# Designing a minibinder for tRNA-yW synthesizing protein 5

The target is tRNA-yW synthesizing protein 5, possibly a single domain of it: MVMDNFLIQVTGKKRVVLFSPRDAQYLYLSGTKSEVLNLDNPDLNKYPLFFKARRFECVLEAGDVLFIPALWFHNVISEEFGVGVNVFWKHLSSECYDKTDTYGNKDPTAASRAIQILDRALKTLEVLPEEYRDFYARRMVLRIQDKAFSSNYE

The binder starts as: MTTFQLRITDDDTGKTSILQITVSRDENGKPRATLKRLDIPDSEAVTFDPDEGRKQNDDFLVTIQVN

Structure prediction before any mutation:
Amino acid sequence: MVMDNFLIQVTGKKRVVLFSPRDAQYLYLSGTKSEVLNLDNPDLNKYPLFFKARRFECVLEAGDVLFIPALWFHNVISEEFGVGVNVFWKHLSSECYDKTDTYGNKDPTAASRAIQILDRALKTLEVLPEEYRDFYARRMVLRIQDKAFSSNYE
Amino acid sequence: MTTFQLRITDDDTGKTSILQITVSRDENGKPRATLKRLDIPDSEAVTFDPDEGRKQNDDFLVTIQVN
């Protein structure tokens, strides 16, 4: 979710598992969701990098409130029947967000635009033979790592 | 039926928002939430199901999660 969140437990218990956005590369993302379905017993033969993602975990009882920062991944595993309420608010100024986003699940406008440009760049590489396409794709990754990744992310 | 309030103050502007949230069940036992903005005069309460995102305005999105 691109917004900050309070998860307020009202009835029953929930176990919540969280992952930092810094570990996104280990989560096997398909769009905004991880392909890893069973977080208690992940298929490490199919998803070998998943063990590198740092797992944060807590149990919420009725009356508990959990703050989930923007961009963090979470999954809720109920210990029993339970009801919670999420309250989301914008972490960034309003103009950064997609104006058409009714459900709070769209990327910031600048991020969406950057991904679109990247997709066009990748399509341009498709005209090259596989060995050349692979070489230049690796150069693109190195440039992204050098120019866009944070040096240290806690 | 449980009712609670969130009082949220933006420290930079001093603006305070007051969200009253009621969690109840419908006739089939399905949980529902009702949101009312107490900081907005004459605001109407909005009731929604677990599958619906509800925005009171551009400030907040409120959802209900059932497990």
């Amino acid at each position: 979710m691109v917004m900050d969140n309070f998860l307020i437990q009202v009835t029953g218990k929930k176990r919540v598992v969280l992952f930092s956005p810094r570990d996104a590369q280990y989560l096997y993302l398909s769009g905004t969701k991880s392909e890893v379905l069973n977080l208690d017993n992940p298929d490490l033969n199919k998803y070998p990098l998943f063990f590198k993602a740092r797992r944060f975990e807590c149990v919420l009882e009725a009356g508990d409130v959990l703050f989930i920062p923007a961009l963090w991944f979470h999954n809720v595993i109920s210990e029993e029947f339970g009801v919670g309420v999420n309250v989301f608010w914008k972490h960034l100024s309003s103009e950064c967000y997609d104006k058409t986003d009714t459900y709070g699940n769209k990327d910031p406008t600048a991020a969406s635009r950057a991904i679109q440009i990247l997709d066009r760049a990748l399509k341009t590489l498709e005209v090259l033979p596989e060995e050349y396409r692979d070489f230049y794709a690796r150069r693109m990754v190195l440039r992204i790592q050098d120019k866009a990744f944070s040096s240290n992310y806690e | 039926m449980t009712t609670f309030q969130l009082r949220i103050t933006d420290d930079d502007t001093g603006k305070t928002s007051i969200l009253q949230i009621t969690v109840s069940r419908d006739e089939n036992g399905k949980p529902r939430a009702t949101l009312k903005r107490l900081d907005i005069p004459d605001s109407e309460a909005v009731t929604f199901d677990p599958d619906e995102g509800r925005k009171q305005n551009d400030d907040f999105l409120v959802t209900i999660q059932v497990n």

Every structure and effect described here comes from computer prediction, and none has been confirmed by experiment.

## Around the binder's sixth strand

Is a binder carrying the swaps Leu6→Tyr, Ile64→Leu and Asn67→Leu predicted to bind the target worse? Yes, far worse, and it cannot be placed reliably. Originally, the binder's Leu6 rests against the target's Ile8 and Val87, and its Ile64 against Val83. Its Asn67 hydrogen-bonds to the target's Lys14, which a leucine side chain cannot do, though any of the swaps could be responsible. The starting sequence remains the working design.

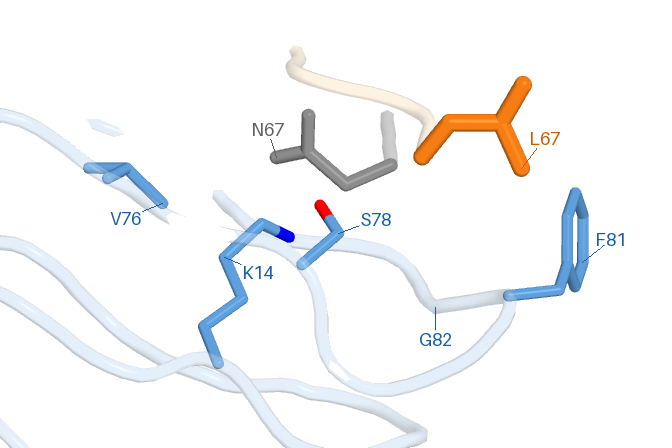
Asn67→Leu near the target's Lys14, Ser78 and Gly82, with the old side chain gray, the new one orange and target residues blue. Here and below, any dashes link polar atoms that lie close in one sampled model; the discussion ignores those that don't recur across predictions.

Could Phe4→Ile, Asp59→Gln, Leu61→Phe and Asn67→Trp weaken the interaction? Yes, it likely weakens greatly, leaving the binder's position uncertain. The binder's Phe4 had covered the target's Ile8 and Val85, its Leu61 had met Met3 and Phe88, and its Asp59 had only grazed the surface. Reshaping these hydrophobic contacts while putting a bulky ring at position 67 may disturb the fit.

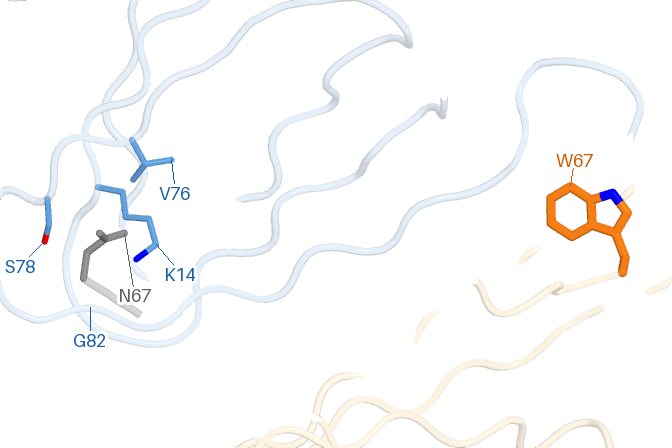
Asn67→Trp, overlaid on the earlier pose, near the target's Lys14, Val76, Ser78 and Gly82.

Is predicted binding better after Gln65→His, or not? It is not. It is much worse, with no dependable placement. The binder's Gln65 pairs with the target's Gly84 through backbone atoms that histidine also has, so that contact does not explain the loss.

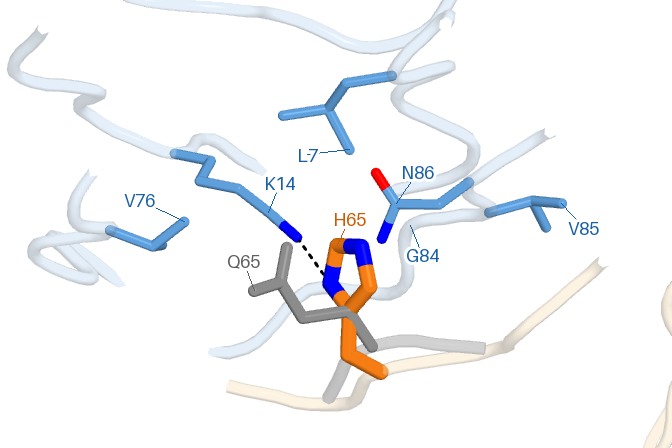
Gln65→His beside the target's Lys14, Gly84 and Asn86.

If Asp11→Ala were adopted, would it be worth keeping? No, predicted binding falls steeply and the mutant finds no convincing position. The binder's Asp11 sits in a loop without lasting contact with the target, so the interface offers no explanation.

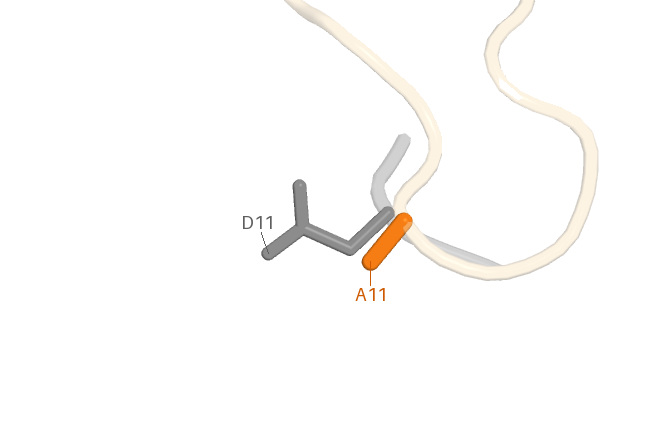
Asp11→Ala, overlaid on the earlier pose, with no target residue near enough to draw.

Is the Ile64→Leu mutant expected to bind worse? No, better, and it becomes the working design. The binder's Ile64 lay against the target's Val83, whereas leucine only skims Val83, Gly84 and Val85. Next door, the binder's Gln65 gains a hydrogen bond to the target's Asn86. Moving the side chain's branch away from the backbone may let the paired strands settle more comfortably.

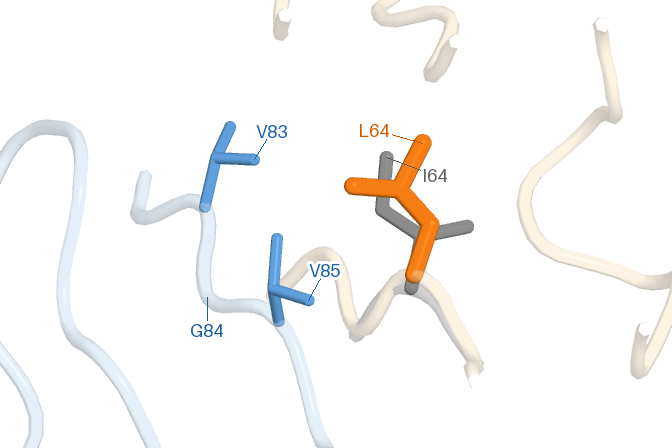
Ile64→Leu opposite the target's Val83, Gly84 and Val85.

## The face toward the target's Val10 and Phe81

Could Thr2→Val, Ile21→Leu, Val62→Ile and Leu64→Trp weaken the interaction? Yes, a severe loss is predicted, with no trustworthy arrangement of the chains. The binder's Thr2, Ile21 and Val62 had touched the target's Val10, Val85 and Val87, respectively. Tryptophan at 64 is the greatest change in size and may crowd the interface, but it is not tested separately.

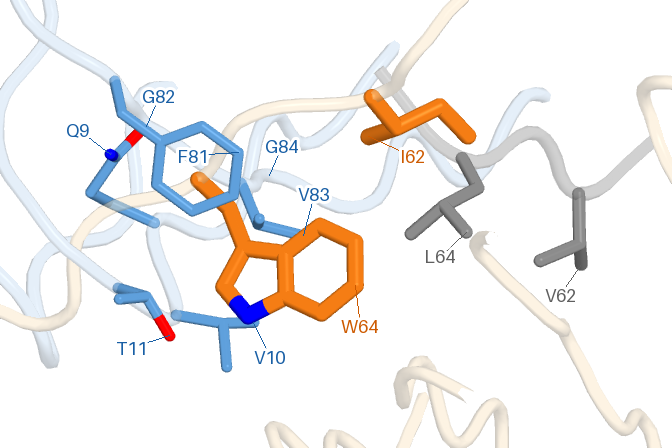
Val62→Ile and Leu64→Trp, overlaid on the earlier pose, with the target's Val10, Phe81, Val83 and Gly84.

Is modelled binding better after Phe4→Ser, Arg25→Ala, Leu61→Ile and Asn67→Gln, or not? It is far worse, and where the mutant sits is unclear. Serine and alanine remove most of the bulk that met the target's Ile8, Val85 and Phe81. The other swaps alter the side chain lying against the target's Met3, Phe88 and Tyr103, and lengthen the one bonded to its Lys14 and Ser78. These losses could add up.

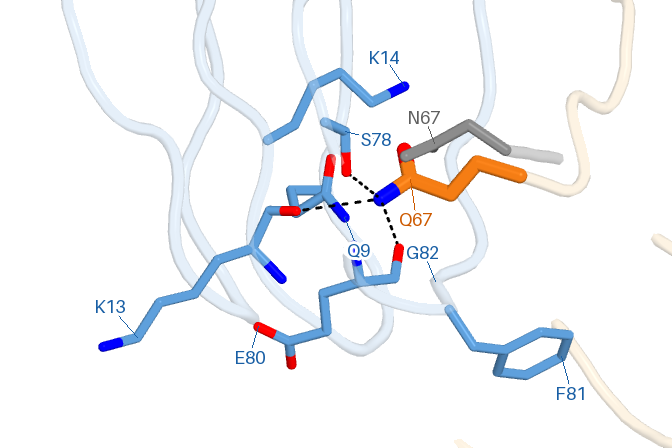
Asn67→Gln near the target's Lys14, Ser78, Glu80 and Gly82.

Would Thr2→Lys, Gln56→Lys and Gln65→His be worth keeping together? No, predicted binding declines. The binder's Lys2 still touches the target's Val10 and adds a hydrogen bond to its backbone, while position 56 stays out of contact. The binder's His65 keeps the pairing with the target's Gly84 but lacks glutamine's links to Lys14 and Asn86. The binder's Lys55 also leaves the target's Thr102, so the losses may outweigh the new bond.

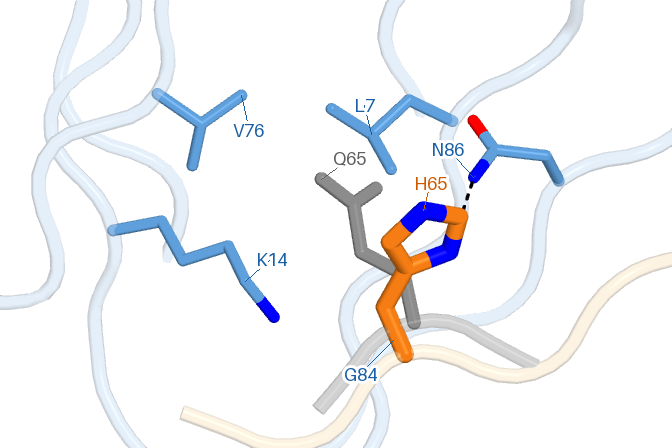
Gln65→His near the target's Leu7, Lys14, Gly84 and Asn86.

Is the mutant with Asp11→Ala, Pro31→Ile and Thr63→Glu predicted to bind worse? No, better, and all three swaps enter the working design. The binder's Ile31 meets the target's Phe81 and Val83 as proline did, and its Glu63 preserves threonine's hydrogen bonds to Asn86. Elsewhere, the binder's Ile8 reaches the target's Phe6 and Trp89 and its Arg54 reaches Met1, although Arg25, Lys55 and Gln65 of the binder give up contacts.

Isoleucine suits a strand better than proline, which might help, but no swap can take individual credit. The binder's Ala11, still away from the target, is tolerated here despite its earlier result.

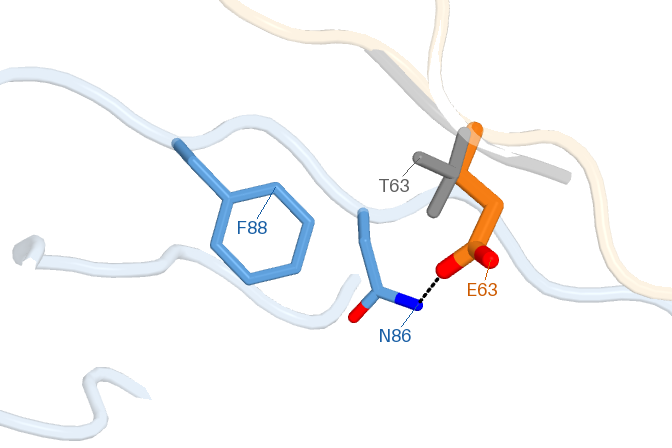
Thr63→Glu beside the target's Asn86 and Phe88.

Could Val23→Ser weaken the interaction? Yes, it likely weakens it a great deal. The binder's Val23 sits against the target's Val10, which the smaller, polar serine hardly reaches. The binder's Phe4 picks up the target's Val10 but loses Val85, and its Ile8 loses Trp89. This lone swap suggests that hydrophobic bulk at 23 helps hold the wider face in place.

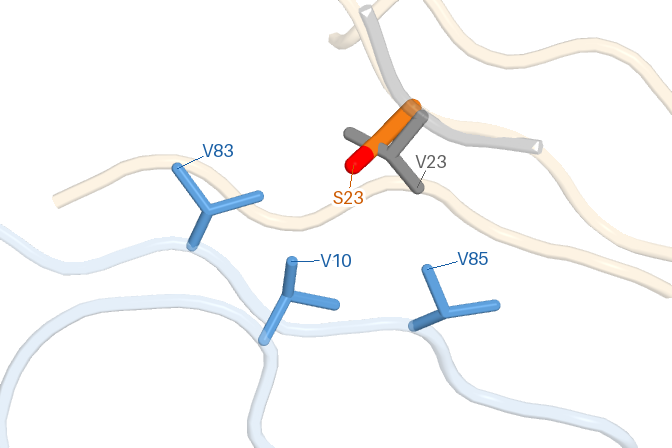
Val23→Ser near the target's Val10, Val83 and Val85.

## Along the target's strand from Gly84 to Trp89

Is predicted binding better after Arg25→Lys, Phe60→His and Leu61→Glu, or not? It is much worse, with no credible placement. The binder's Arg25 had only brushed the target's Phe81, but its Phe60 lay against Val87 and Trp89, and its Leu61 against Met3 and Phe88. A polar ring and a negative charge are probably poor partners for those oily surfaces.

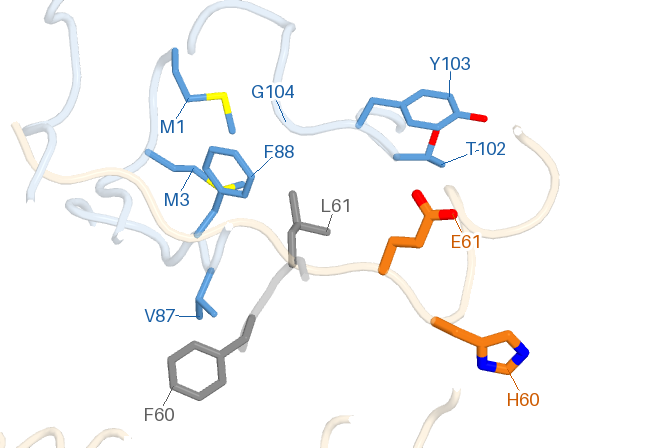
Leu61→Glu and Phe60→His, overlaid on the earlier pose, with the target's Met3, Val87, Phe88 and Tyr103.

If Ile31→Val, Val62→Ala and Glu63→Lys were adopted, would they be worth keeping? No, predicted binding drops sharply and the binder's location becomes doubtful. The first two swaps trim side chains that covered the target's Phe81, Val83 and Val87. The third reverses the charge beside the target's Asn86. Either the lost bulk or the new charge could matter.

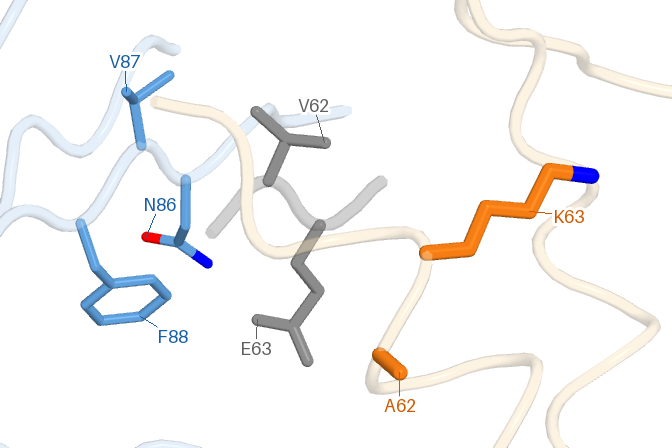
Glu63→Lys and Val62→Ala, overlaid on the earlier pose, with the target's Asn86, Val87 and Phe88.

Is the mutant with Ile8→Val, Gln56→Lys, Asn57→Val and Gln65→His expected to bind worse? No, better, so the working design takes all four. The binder's Val8 keeps the target's Trp89 but releases Phe6, while positions 56 and 57 stay clear of the target. The binder's His65 loses the bond to the target's Lys14, yet lies against Gly84 and bonds to Asn86. The binder's Phe4 trades the target's Val85 for Gly63 and Val65, and the binder's Glu63 loses its side-chain bond to Asn86.

Histidine at 65 fared poorly before, so its effect seems to depend on the surrounding sequence. The gain belongs to the combination.

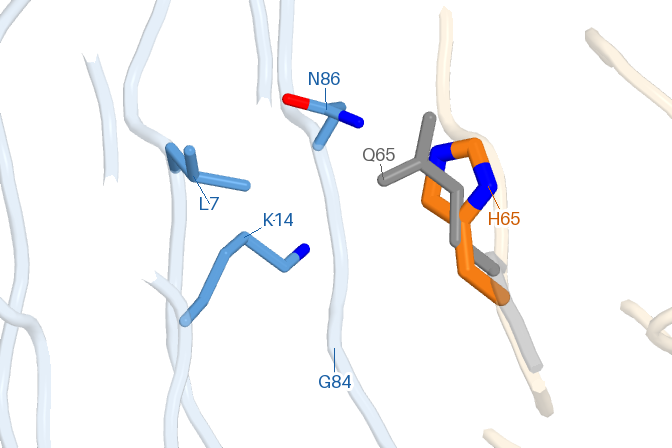
Gln65→His with the target's Leu7, Lys14, Gly84 and Asn86.

Could Phe4→Pro, Ala11→Asp, Thr34→Ser and His65→Asn weaken the interaction? Yes, a large loss is predicted, and the complex is poorly defined. Binder positions 11 and 34 had no lasting target contact, while its His65 met the target's Gly84 and Asn86. Proline at 4 is a plausible cause, since it removes the ring touching the target's Ile8, Gly63 and Val65, along with a backbone hydrogen-bond donor in a strand.

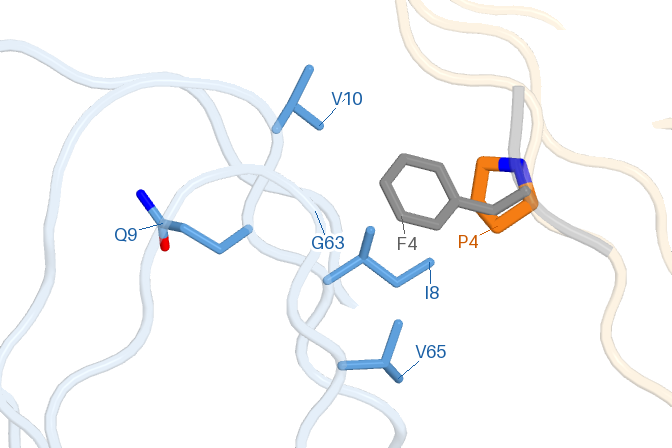
Phe4→Pro, overlaid on the earlier pose, near the target's Ile8, Val10, Gly63 and Val65.

Is modelled binding better after Val62→Tyr, or not? It is far worse. Tyrosine touches the target's Val87 just as valine did, while the binder's Phe4 loses the target's Val65. Those changes explain little, though the large ring may be hard to fit where a compact side chain sat.

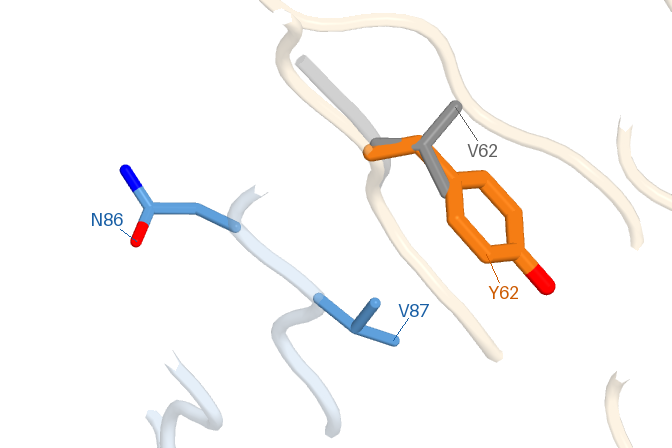
Val62→Tyr beside the target's Asn86 and Val87.

## The target's Trp89 patch and the paired strand edge

Would Thr2→Lys, Glu27→Ala and Phe60→Leu be worth keeping? No, predicted binding declines. The binder's Lys2 bonds to the backbone of the target's Val10, its Leu60 still meets Trp89, and position 27 stays out of contact. The binder's Val8, Ser17 and Leu19 gain the target's Phe6, Trp89 and Val87, respectively. However, the binder's Phe4 loses the target's Gly63 and Val65, and its Leu6 loses Ile8, suggesting a less favorable seating.

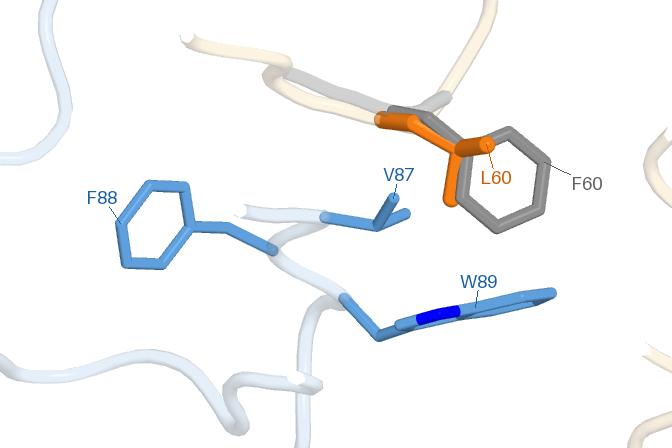
Phe60→Leu near the target's Val87, Phe88 and Trp89.

Is the mutant with Thr2→Lys, Gln5→Glu and Phe60→Leu predicted to bind worse? Yes, worse. The binder's Lys2 bonds to the backbone of the target's Val10 without threonine's snug contact, its Leu60 keeps Trp89, and position 5 remains uninvolved. The binder's Val8 and Leu19 again gain hydrophobic contacts, but its Phe4 slips from the target's Gly63 and Val65, and its Leu6 from Val87.

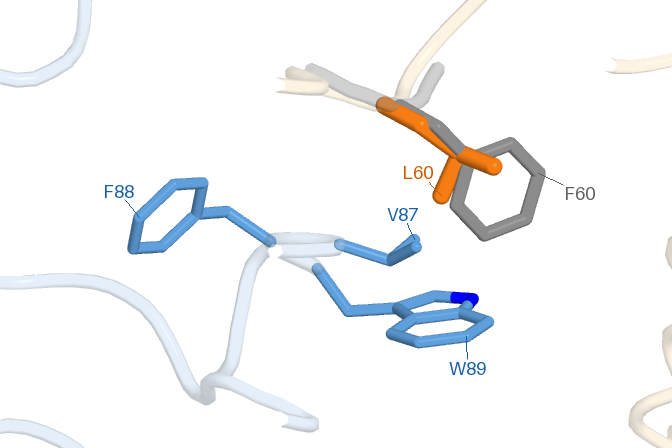
Phe60→Leu with the target's Val87, Phe88 and Trp89.

Could Phe60→Leu alone weaken the interaction? Yes, it likely weakens it greatly. Leucine touches the target's Val87 as well as Trp89, and the binder's Ile31 regains the target's Phe81. Yet the binder's Phe4 once more loses the target's Gly63 and Val65, and its Leu6 loses Val87. The aromatic ring at 60 may position the whole face in a way leucine cannot. The companion swaps in the previous two mutants apparently soften that cost.

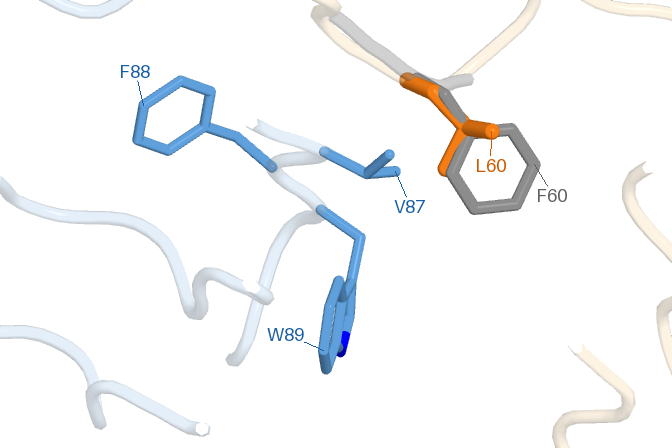
Phe60→Leu on its own, beside the target's Val87, Phe88 and Trp89.

Is predicted binding better after Phe4→Ser, Leu61→Met, His65→Trp and Asn67→Gln, or not? It is much worse. The binder's Trp65 spreads over the target's Lys14 and Gly82 through Val85, but lacks the bond to Asn86. The binder's Ser4 loses the target's Gly63 and Val65, its Met61 loses Met3, and its Gln67 exchanges bonds to Glu79 and Glu80 for one to Lys14. The binder's Phe48, Arg54 and Val62 lose contacts too. Broad coverage at one position evidently cannot offset the rest.

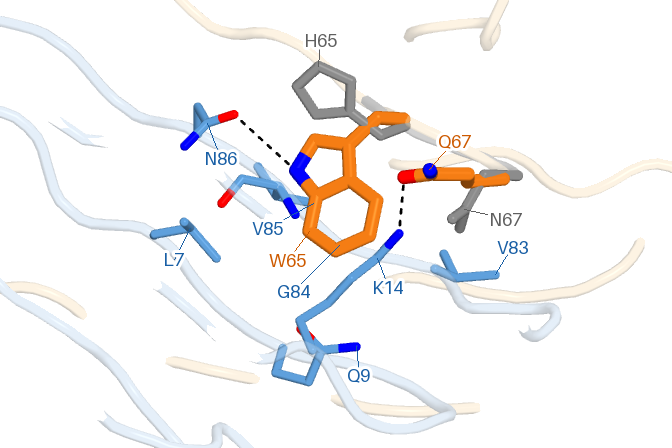
His65→Trp and Asn67→Gln near the target's Lys14, Val83, Gly84 and Asn86.

## The interface as a whole

The best design carries Ile8→Val, Asp11→Ala, Pro31→Ile, Gln56→Lys, Asn57→Val, Thr63→Glu, Ile64→Leu and Gln65→His. It is predicted to bind far better than the start, with a confidently modelled interface.

Its sequence is: MTTFQLRVTDADTGKTSILQITVSRDENGKIRATLKRLDIPDSEAVTFDPDEGRKKVDDFLVELHVN

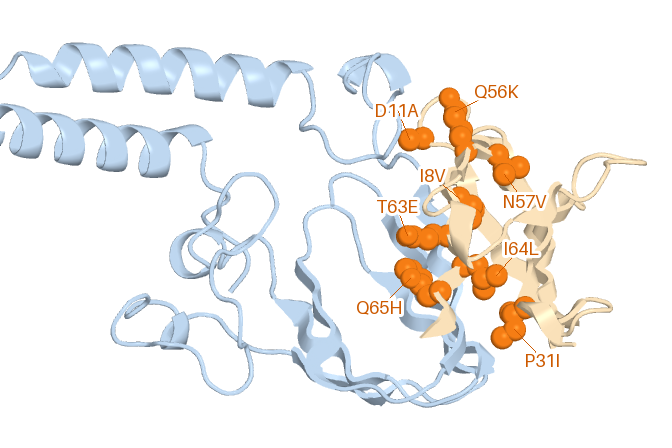
The final complex, with the target pale blue, the binder pale orange and the side chains that differ from the start shown as orange spheres.

The predictions favor a binder that extends the target's sheet, with binder positions 61, 63, 65 and 67 pairing through their backbones with the target's Phe88, Asn86, Gly84 and Gly82. Polar side chains complete this edge: the binder's His65 bonds to the target's Asn86, its Asn67 to Glu79, and its Arg54 to Tyr103 and Asn105.

They also favor well-fitted hydrophobic side chains. Single swaps support an aromatic ring at binder position 60 against the target's Trp89, compact valines at 62 and 23 against its Val87 and Val10, and leucine at 64. The binder's Phe4 and Leu6 cover the target's Ile8, and its Leu61 meets Met3, Phe88 and Tyr103, though these positions are only changed in groups.

The predictions argue against polar replacements on this hydrophobic face, a large ring at binder position 62, and losing the rings at 4 and 60. Swaps at binder positions 11 and 65 are best judged within the full sequence, since the same change can accompany either a loss or a gain.